The surface at stake here is a patch of helices joined by a short loop, and a phenylalanine on that loop reaches into the middle of the binder. Lysines lie on one side of it and acidic residues on another, so the patch offers both grease and charge. The target is a LysR family transcriptional regulator from Bacillales, and the chain used may be only one domain of it. The binder is a nanobody. Everything below, structures and binding changes alike, is a computational model's prediction; none of it has been observed in an experiment.

Target sequence: MEIKWLKTFIIAASYENFRQASEDLFLTQPAVSKHIQRLQQELGAELFKKKGKHIALTEAGRFFLPHAQKMVRAYEEGVGNFKLWKQGYNRKLTISES
Starting binder sequence: QVQLQESGGGLVQAGGSLRLSCAASGSIFKELNIGWYRQAPGKLRELVAAISTDGDAMYADSVKGRFTISRDNAKNTVYLQMNSLKAEDTAVYYCNARLVVSGRLARYWGQGTQVTVSS

Backbone model:
């Protein structure tokens, strides 16, 4: 499971339109569809359904959306906190050597 | 908080070439999808080309075959190679970055660089 698939899902869910999501993400429509397909394969469930010429979240999609948002936020926090730890660690190494 | 700086604009004769650069500040460059827009006087801003974090590129029909977008993650820079330039390519070119942060789409703009194609 890749964070970029989750990010694509979150944005596609907000627009309910893969074309609009692709334009805003600077991705091709096949790339957006592929990210969603990979995510659905990993979860074993369809997250979107056809609604006329648009798409809509399925019940599974509505359930997963807040969990996808939490996963992306946790990723962002983890990377950010590691950068802060690394900066402090490097300062400790510099002080110890002096 | 992404800062984008364009460079490489200028005056060039029709049929000539220019290479635009968009340098991004910060450690998140590899998470950015980056595109170029252009705006000629009296016209709407239009997307010219974009490149994803995976290096997948897309182009407006008006520039396909003439322009190439690329990225260099080591230099935190996206390039737009513009060949076979025409008078209608004259515009201010803007770099734009897209980032999904906290479940929302954030957009960042550069200040723009002028490209003028003379005949």
């Amino acid at each position: 499971m890749e964070i970029k698939w989750l990010k694509t899902f979150i944005i596609a869910a907000s627009y309910e339109n893969f074309r609009q999501a692709s334009e805003d993400l600077f991705l091709t429509q096949p790339a957006v569809s592929k990210h969603i397909q990979r995510l659905q394969q990993e979860l074993g469930a369809e997250l979107f359904k056809k609604k006329g010429k648009h798409i809509a979240l399925t019940e599974a999609g509505r359930f997963f959306l807040p969990h996808a948002q939490k996963m992306v936020r946790a990723y962002e926090e983890g990377v950010g906190n590691f950068k802060l730890w690394k900066q402090g660690y490097n300062r400790k190494l510099t002080i110890s050597e002096s | 908080q992404v800062q984008l700086q364009e460079s490489g604009g200028g005056l060039v004769q029709a049929g000539g070439s220019l290479r635009l650069s968009c340098a991004a500040s910060g450690s998140i460059f590899k998470e950015l999808n980056i595109g170029w827009y252009r705006q000629a006087p009296g016209k709407l801003r239009e997307l010219v080309a974009a490149i994803s974090t995976d290096g997948d590129a897309m182009y407006a029909d008006s520039v396909k075959g003439r322009f190439t977008i690329s990225r260099d993650n080591a230099k935190n820079t996206v390039y737009l190679q513009m060949n076979s330039l025409k008078a209608e390519d004259t515009a201010v070119y803007y770099c734009n970055a897209r980032l999904v942060v906290s479940g929302r789409l954030a957009r960042y703009w550069g200040q723009g660089t002028q490209v003028t194609v003379s005949s």

Residues are numbered sequentially along each chain shown, so the binder numbers may differ from the usual antibody schemes.

In the starting model, target Phe26 is surrounded by binder residues Asn33, Tyr37, Leu47, Ala50, Met58, Asn96 and Arg98. Around that core are salt bridges: binder Glu31 with target Lys7, binder Asp54 with target Lys4, and binder Arg98 and Arg107 with target Asp24. In CDR3, the backbones of binder Val100 and Ser102 hydrogen-bond to target Lys7 and Glu76. Each trial below changes the best design so far, which I call the baseline.

Trial 1 is the mutation Asn33Ser, in CDR1, and it ranks worse in the prediction. Asn33 hydrogen-bonds through its side chain to the backbone of target Leu25 and rests against Phe26. Ser33 keeps both contacts, so the contact list doesn't explain the drop. The likely reason is size: serine is shorter and fills less space beside Phe26. Asn33 stays.

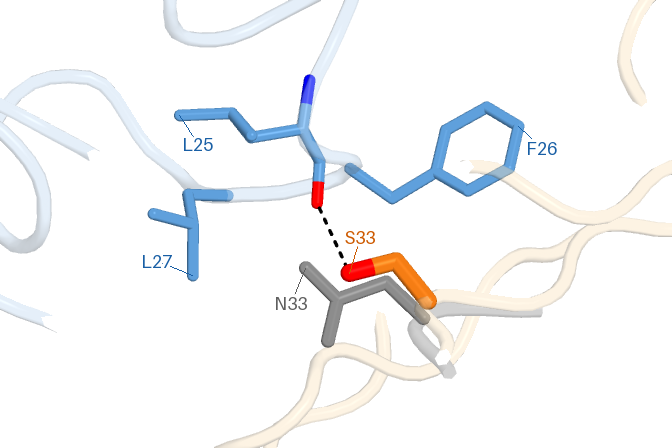
Close-up of Asn33Ser near target Leu25, Phe26 and Leu27, with the old side chain in gray, the new one in orange and the target in blue. Only one of the repeated predictions is pictured each time, with dashes for its possible hydrogen bonds; only those that persist from model to model count as bonds in the text.

Trial 2 is Ser52Asp, in CDR2, which is predicted to strengthen binding. Ser52 only grazes target Phe26 and Leu27, while Asp52 settles against Leu27. The Arg98 salt bridge with target Asp24 disappears from the model, though Arg98 still hydrogen-bonds to that residue's backbone. The extra contact at Leu27 may account for part of the gain, but it doesn't show why a charged side chain should do well there. Asp52 joins the baseline.

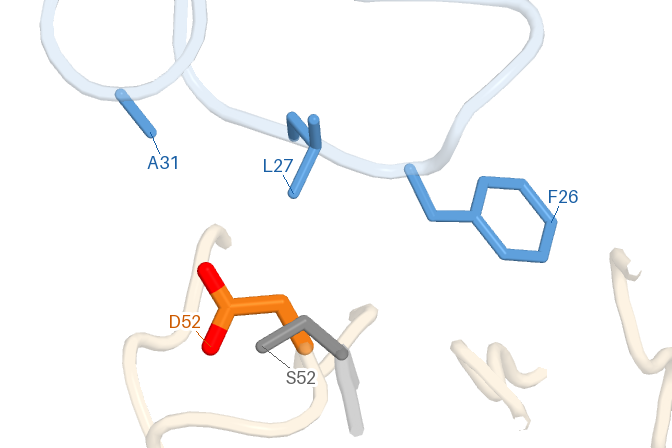
Close-up of Ser52Asp near target Phe26, Leu27 and Ala31.

Trial 3 pairs Arg98Ser with Ser102Ala, both in CDR3, and the pair is expected to be a much weaker binder. Ser98 still hydrogen-bonds to the backbone of target Asp24 and touches Phe26, and Ala102 keeps its backbone hydrogen bond to Glu76. What goes is the long, positive arginine side chain beside an acidic stretch of target, a plausible cause, though the pair can't be separated here. The baseline keeps Arg98 and Ser102.

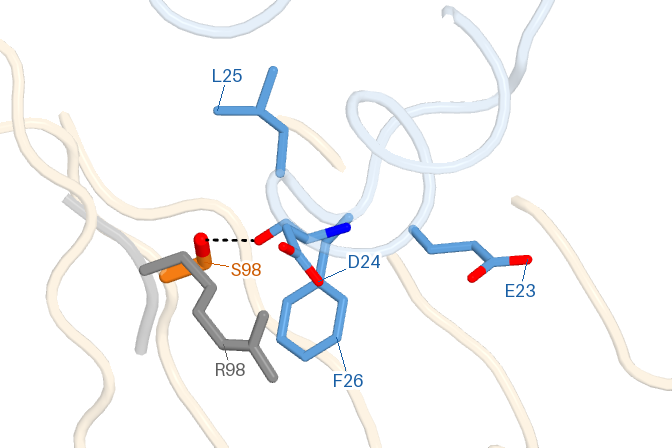
Close-up of Arg98Ser near target Glu23, Asp24, Leu25 and Phe26.

Trial 4 is Ser102Leu, inferior by the predicted score. The hydrogen bond to target Glu76 comes from the binder's backbone, so it survives the swap. My inference is that a greasy leucine gains nothing beside a charged glutamate. Ser102 remains.

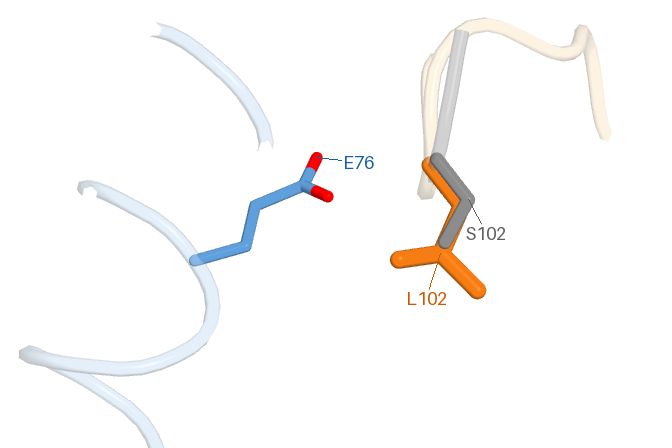
Close-up of Ser102Leu near target Glu76.

Trial 5 is Asn33Leu, and it is predicted to weaken binding badly. Leucine is about as large as asparagine but can't hydrogen-bond through its side chain, so the link to the backbone of target Leu25 is gone. Leu33 rests on Leu25 and Phe26 instead. Nearby, Tyr37 loses Phe26, and Met58 loses Leu27 and Thr28. The lost polar group is the likeliest cause, and Asn33 is retained.

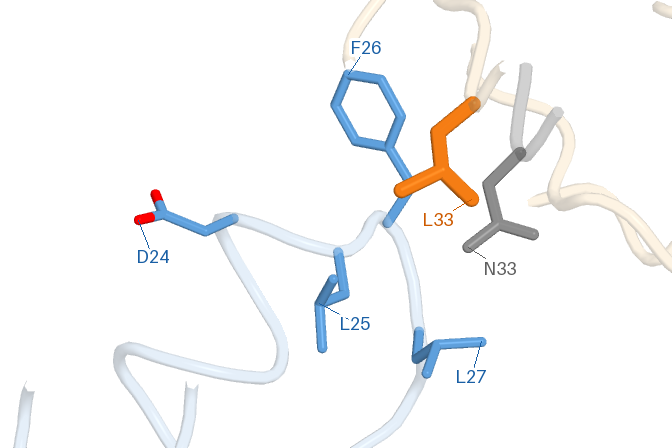
Close-up of Asn33Leu near target Asp24, Leu25, Phe26 and Leu27.

Trial 6 combines Ser27Gly and Asn33Thr, both in CDR1. The double mutant ranks far worse by prediction. Gly27 still reaches target Lys83, now through its backbone, and Thr33 keeps the hydrogen bond to Leu25 and the contact with Phe26. Ile28 and Glu31 even gain contacts, with Val79 and Tyr75. The contacts therefore don't explain the loss, and neither mutation can be blamed alone. The baseline is unchanged.

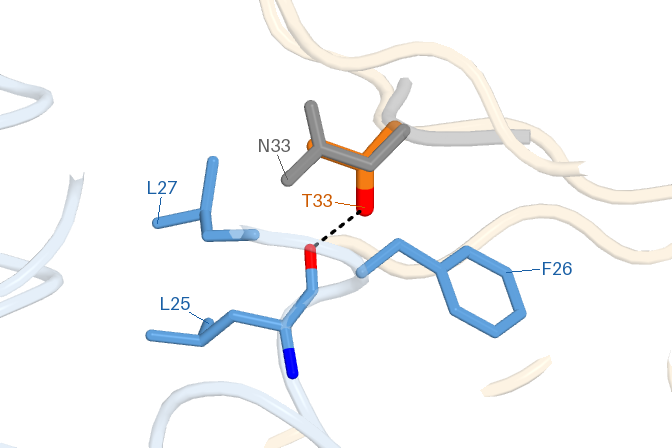
Close-up of Asn33Thr near target Leu25, Phe26 and Leu27.

Trial 7 makes two conservative CDR3 changes, Val101Ile and Leu105Ile, and together they are expected to give a stronger binder. Position 101 makes only a marginal contact with target Glu76 before and after. At 105, leucine touches only Asp24, whereas isoleucine reaches Ile11, Asp24 and Leu25. The broader greasy contact at 105 is a reasonable explanation, but this trial doesn't isolate it. Both isoleucines are carried forward.

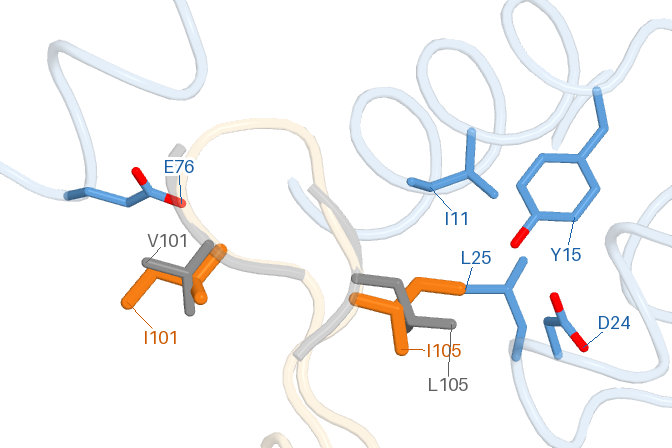
Close-up of Leu105Ile and Val101Ile near target Ile11, Tyr15, Asp24, Leu25 and Glu76.

Trial 8 brings in two large aromatics, Gly35Tyr and Ala57Trp. Predicted binding is much weaker, and the model can't place the variant reliably. Gly35 and Ala57 sit lightly against target Phe26 and Thr28, and there may simply be no room for big rings. Without a dependable structure, that is a guess. Gly35 and Ala57 stay.

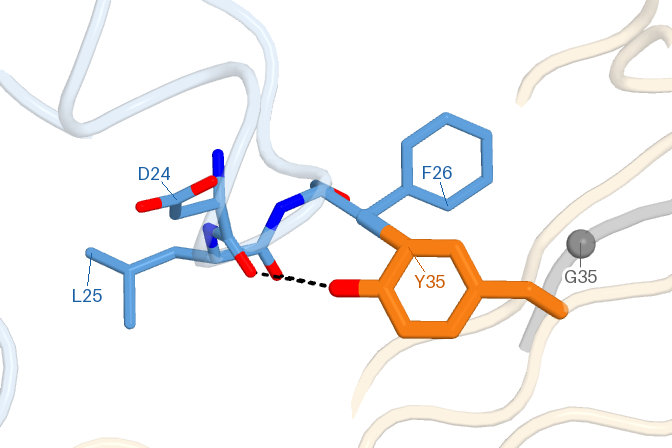
Close-up of Gly35Tyr near target Asp24, Leu25 and Phe26.

Trial 9 joins Ile28Pro to Arg98Gln, and the result is far inferior by the predicted score. Pro28 has no lasting contact with the target. Gln98 moves its hydrogen bond from the backbone of target Asp24 to that of Leu25, while Ser27 loses Lys83 and Leu47 loses Phe26. Glutamine is polar but uncharged, so the missing positive charge may matter, though the proline could be equally to blame. Neither is kept.

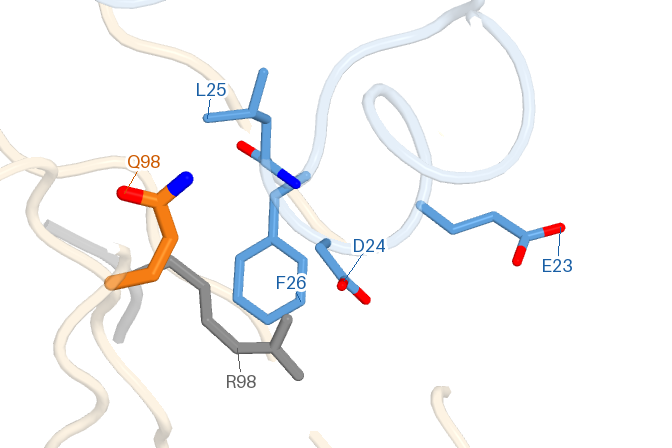
Close-up of Arg98Gln near target Glu23, Asp24, Leu25 and Phe26.

Trial 10 is Asp54Ser with Ile105Ala, which the model expects to bind far more weakly, again without a trustworthy pose. In the baseline, Asp54 forms a salt bridge with target Lys4, and Ile105 covers Ile11, Asp24 and Leu25. Serine has no charge to offer the lysine, and alanine is too small to cover much. Either loss could hurt, and the trial can't say which matters more. Asp54 and Ile105 remain.

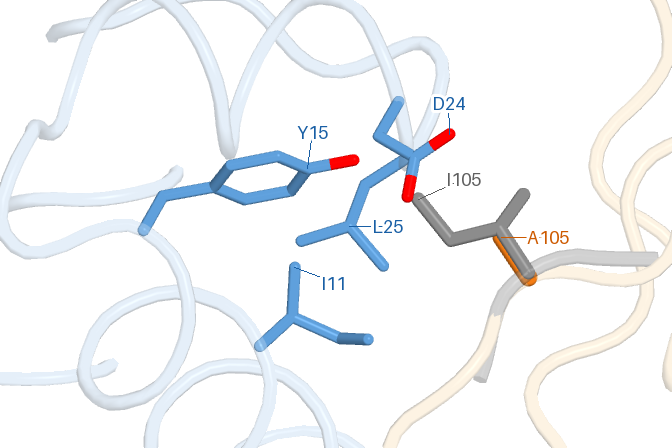
Close-up of Ile105Ala near target Ile11, Tyr15, Asp24 and Leu25.

Trial 11 replaces two acids, through Glu31Phe and Asp52Met. Binding is predicted to weaken greatly, and the variant's placement is unreliable. Glu31 pairs with target Lys7 in the baseline and Asp52 lies against Leu27. Losing the negative charge opposite Lys7 is a sensible suspect, but the two effects are tangled. Both acids stay in the baseline.

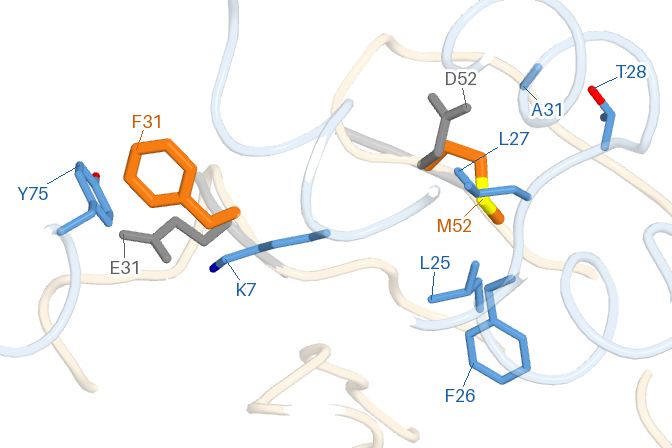
Close-up of Asp52Met and Glu31Phe near target Lys7, Leu25, Phe26, Leu27, Thr28, Ala31 and Tyr75, with the variant laid onto the earlier design's pose.

Trial 12 couples Ser27Trp in CDR1 with Ser102Arg in CDR3, and the pair ranks better in the prediction. Trp27 gives up the hydrogen bond to target Lys83 and lies on Val79, where Ile28 joins it. Glu31 adds contacts with Tyr75, including a hydrogen bond. Arg102 keeps the backbone hydrogen bond to Glu76. New greasy contact at Val79 and a positive charge near Glu76 are both plausible contributors, and the credit can't be divided. Trp27 and Arg102 enter the baseline.

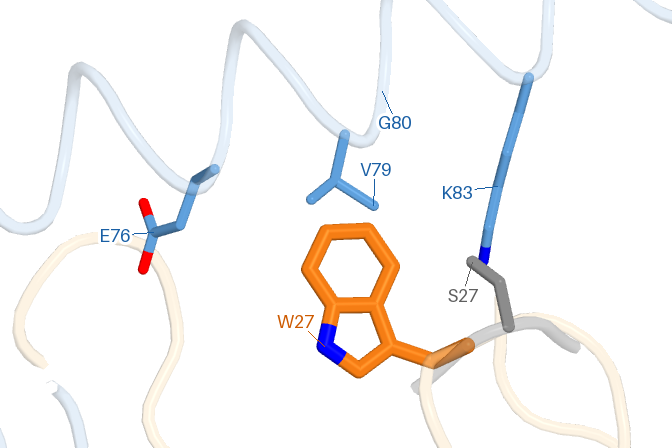
Close-up of Ser27Trp near target Glu76, Val79, Gly80 and Lys83, with the old binder laid onto the new pose.

Trial 13 is Ile28Lys plus Asn33Phe, expected to be a far weaker binder, with no reliable pose. Ile28 lies on target Val79, a greasy contact that a charged lysine suits poorly. Phe33 can't replace asparagine's side-chain hydrogen bond to the backbone of Leu25. Both are likely faults, not separable ones, and the baseline holds.

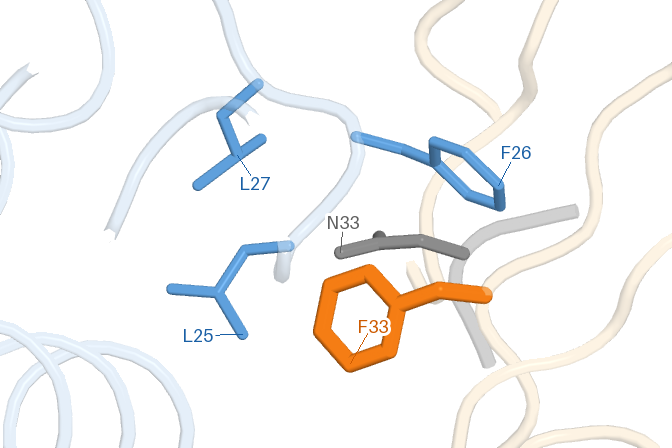
Close-up of Asn33Phe near target Leu25, Phe26 and Leu27.

Trial 14 is Asn33Asp on its own, and predicted binding falls sharply. Aspartate is nearly the same size as asparagine, so bulk is an unlikely culprit; the swap of a neutral amide for a negative charge is a better one. The model gives no dependable contacts to test that idea. Asn33 stays.

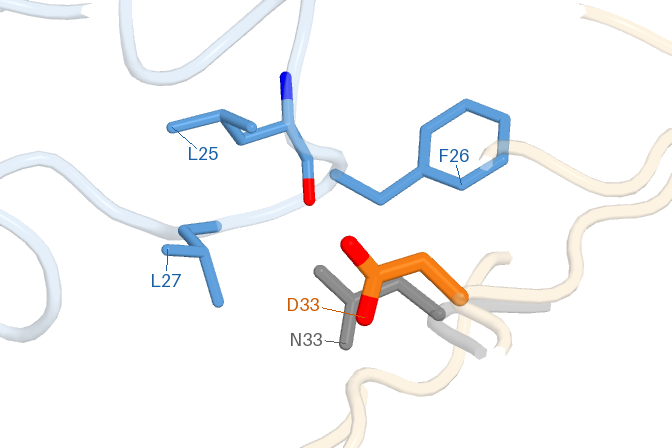
Close-up of Asn33Asp near target Leu25, Phe26 and Leu27.

Trial 15 is Ile105Leu, which ranks worse by prediction. Leu105 keeps target Asp24 but loses Ile11 and Leu25, and Trp27 also comes away from Val79. The two side chains are equally greasy, so the difference probably lies in their shape. Ile105 is retained.

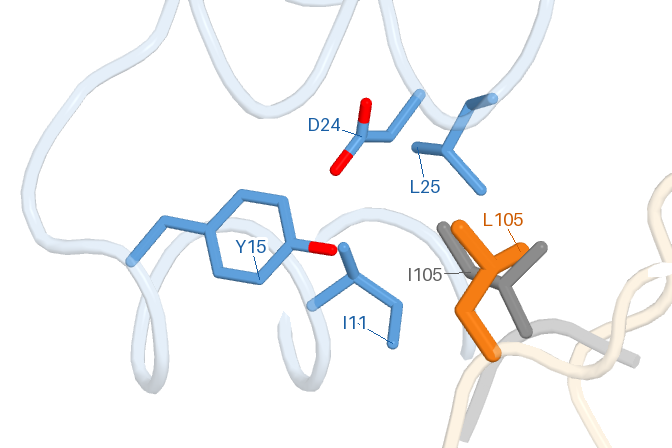
Close-up of Ile105Leu near target Ile11, Tyr15, Asp24 and Leu25.

Trial 16 combines Asn33Trp with Arg98Asn, and it is predicted to weaken binding severely. Trp33 hydrogen-bonds to the backbone of target Phe26 rather than Leu25. Asn98 still touches Phe26 but loses the backbone of Asp24 and the contact with Leu25. Ala50 and Asn96 also lose Phe26, and Ile105 loses Ile11. A bulky ring at 33 and a short, neutral side chain at 98 could each contribute. The baseline keeps Asn33 and Arg98.

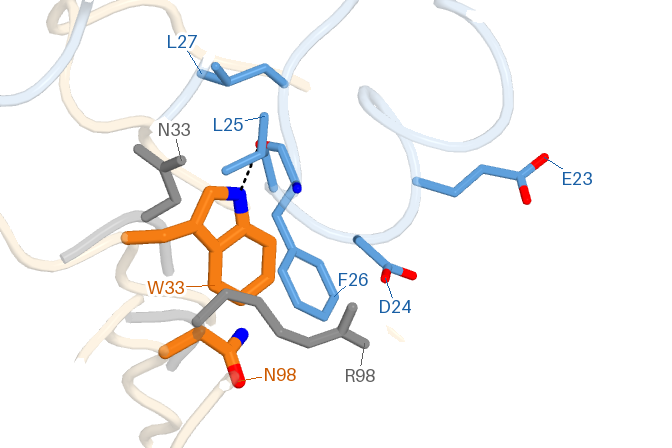
Close-up of Asn33Trp and Arg98Asn near target Glu23, Asp24, Leu25, Phe26 and Leu27.

Trial 17 is Arg102Lys, and its predicted binding is about level with the baseline. The backbone hydrogen bond to target Glu76 persists, and both side chains are positively charged, which may be why little changes. Arg102 stays.

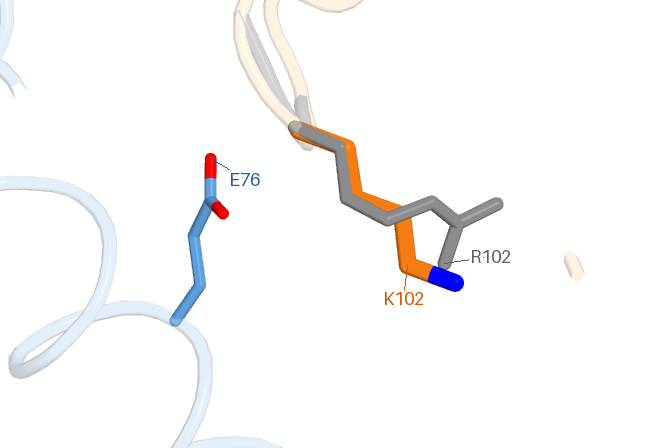
Close-up of Arg102Lys near target Glu76.

The overall best is therefore the design from trial 12, predicted to bind far better than the start. It carries Ser27Trp, Ser52Asp, Val101Ile, Ser102Arg and Leu105Ile.

Final binder sequence: QVQLQESGGGLVQAGGSLRLSCAASGWIFKELNIGWYRQAPGKLRELVAAIDTDGDAMYADSVKGRFTISRDNAKNTVYLQMNSLKAEDTAVYYCNARLVIRGRIARYWGQGTQVTVSS

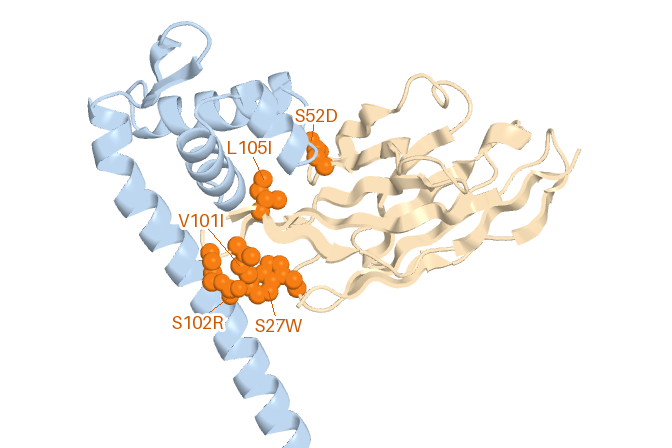
The whole final complex, with the target in pale blue, the binder in pale orange and the side chains that differ from the start as orange spheres.

So what does this target want? The predictions favor a snug, partly polar pocket around target Phe26. Asn33 is its most tested position: serine, leucine and aspartate each do worse alone, and threonine, phenylalanine and tryptophan fare badly in pairs. Keep the asparagine. At 105, favor isoleucine over leucine; alanine looks poor too, but was tried only alongside the loss of Asp54.

Match charge as well. Glu31 and Asp54 face target lysines, and Arg98 and Arg107 lie by acidic Asp24. Replacing Glu31, Asp54 or Arg98 always coincides with a large predicted loss, though always with a second mutation present; Arg107 is untested. Aspartate at 52 beats serine. At 102, avoid leucine; arginine and lysine look interchangeable. Tryptophan at 27 seems to suit Val79, but it arrived together with Arg102. Finally, be wary of large aromatics at 35 and 57, and of proline or lysine at 28, remembering that these too were tested only in pairs.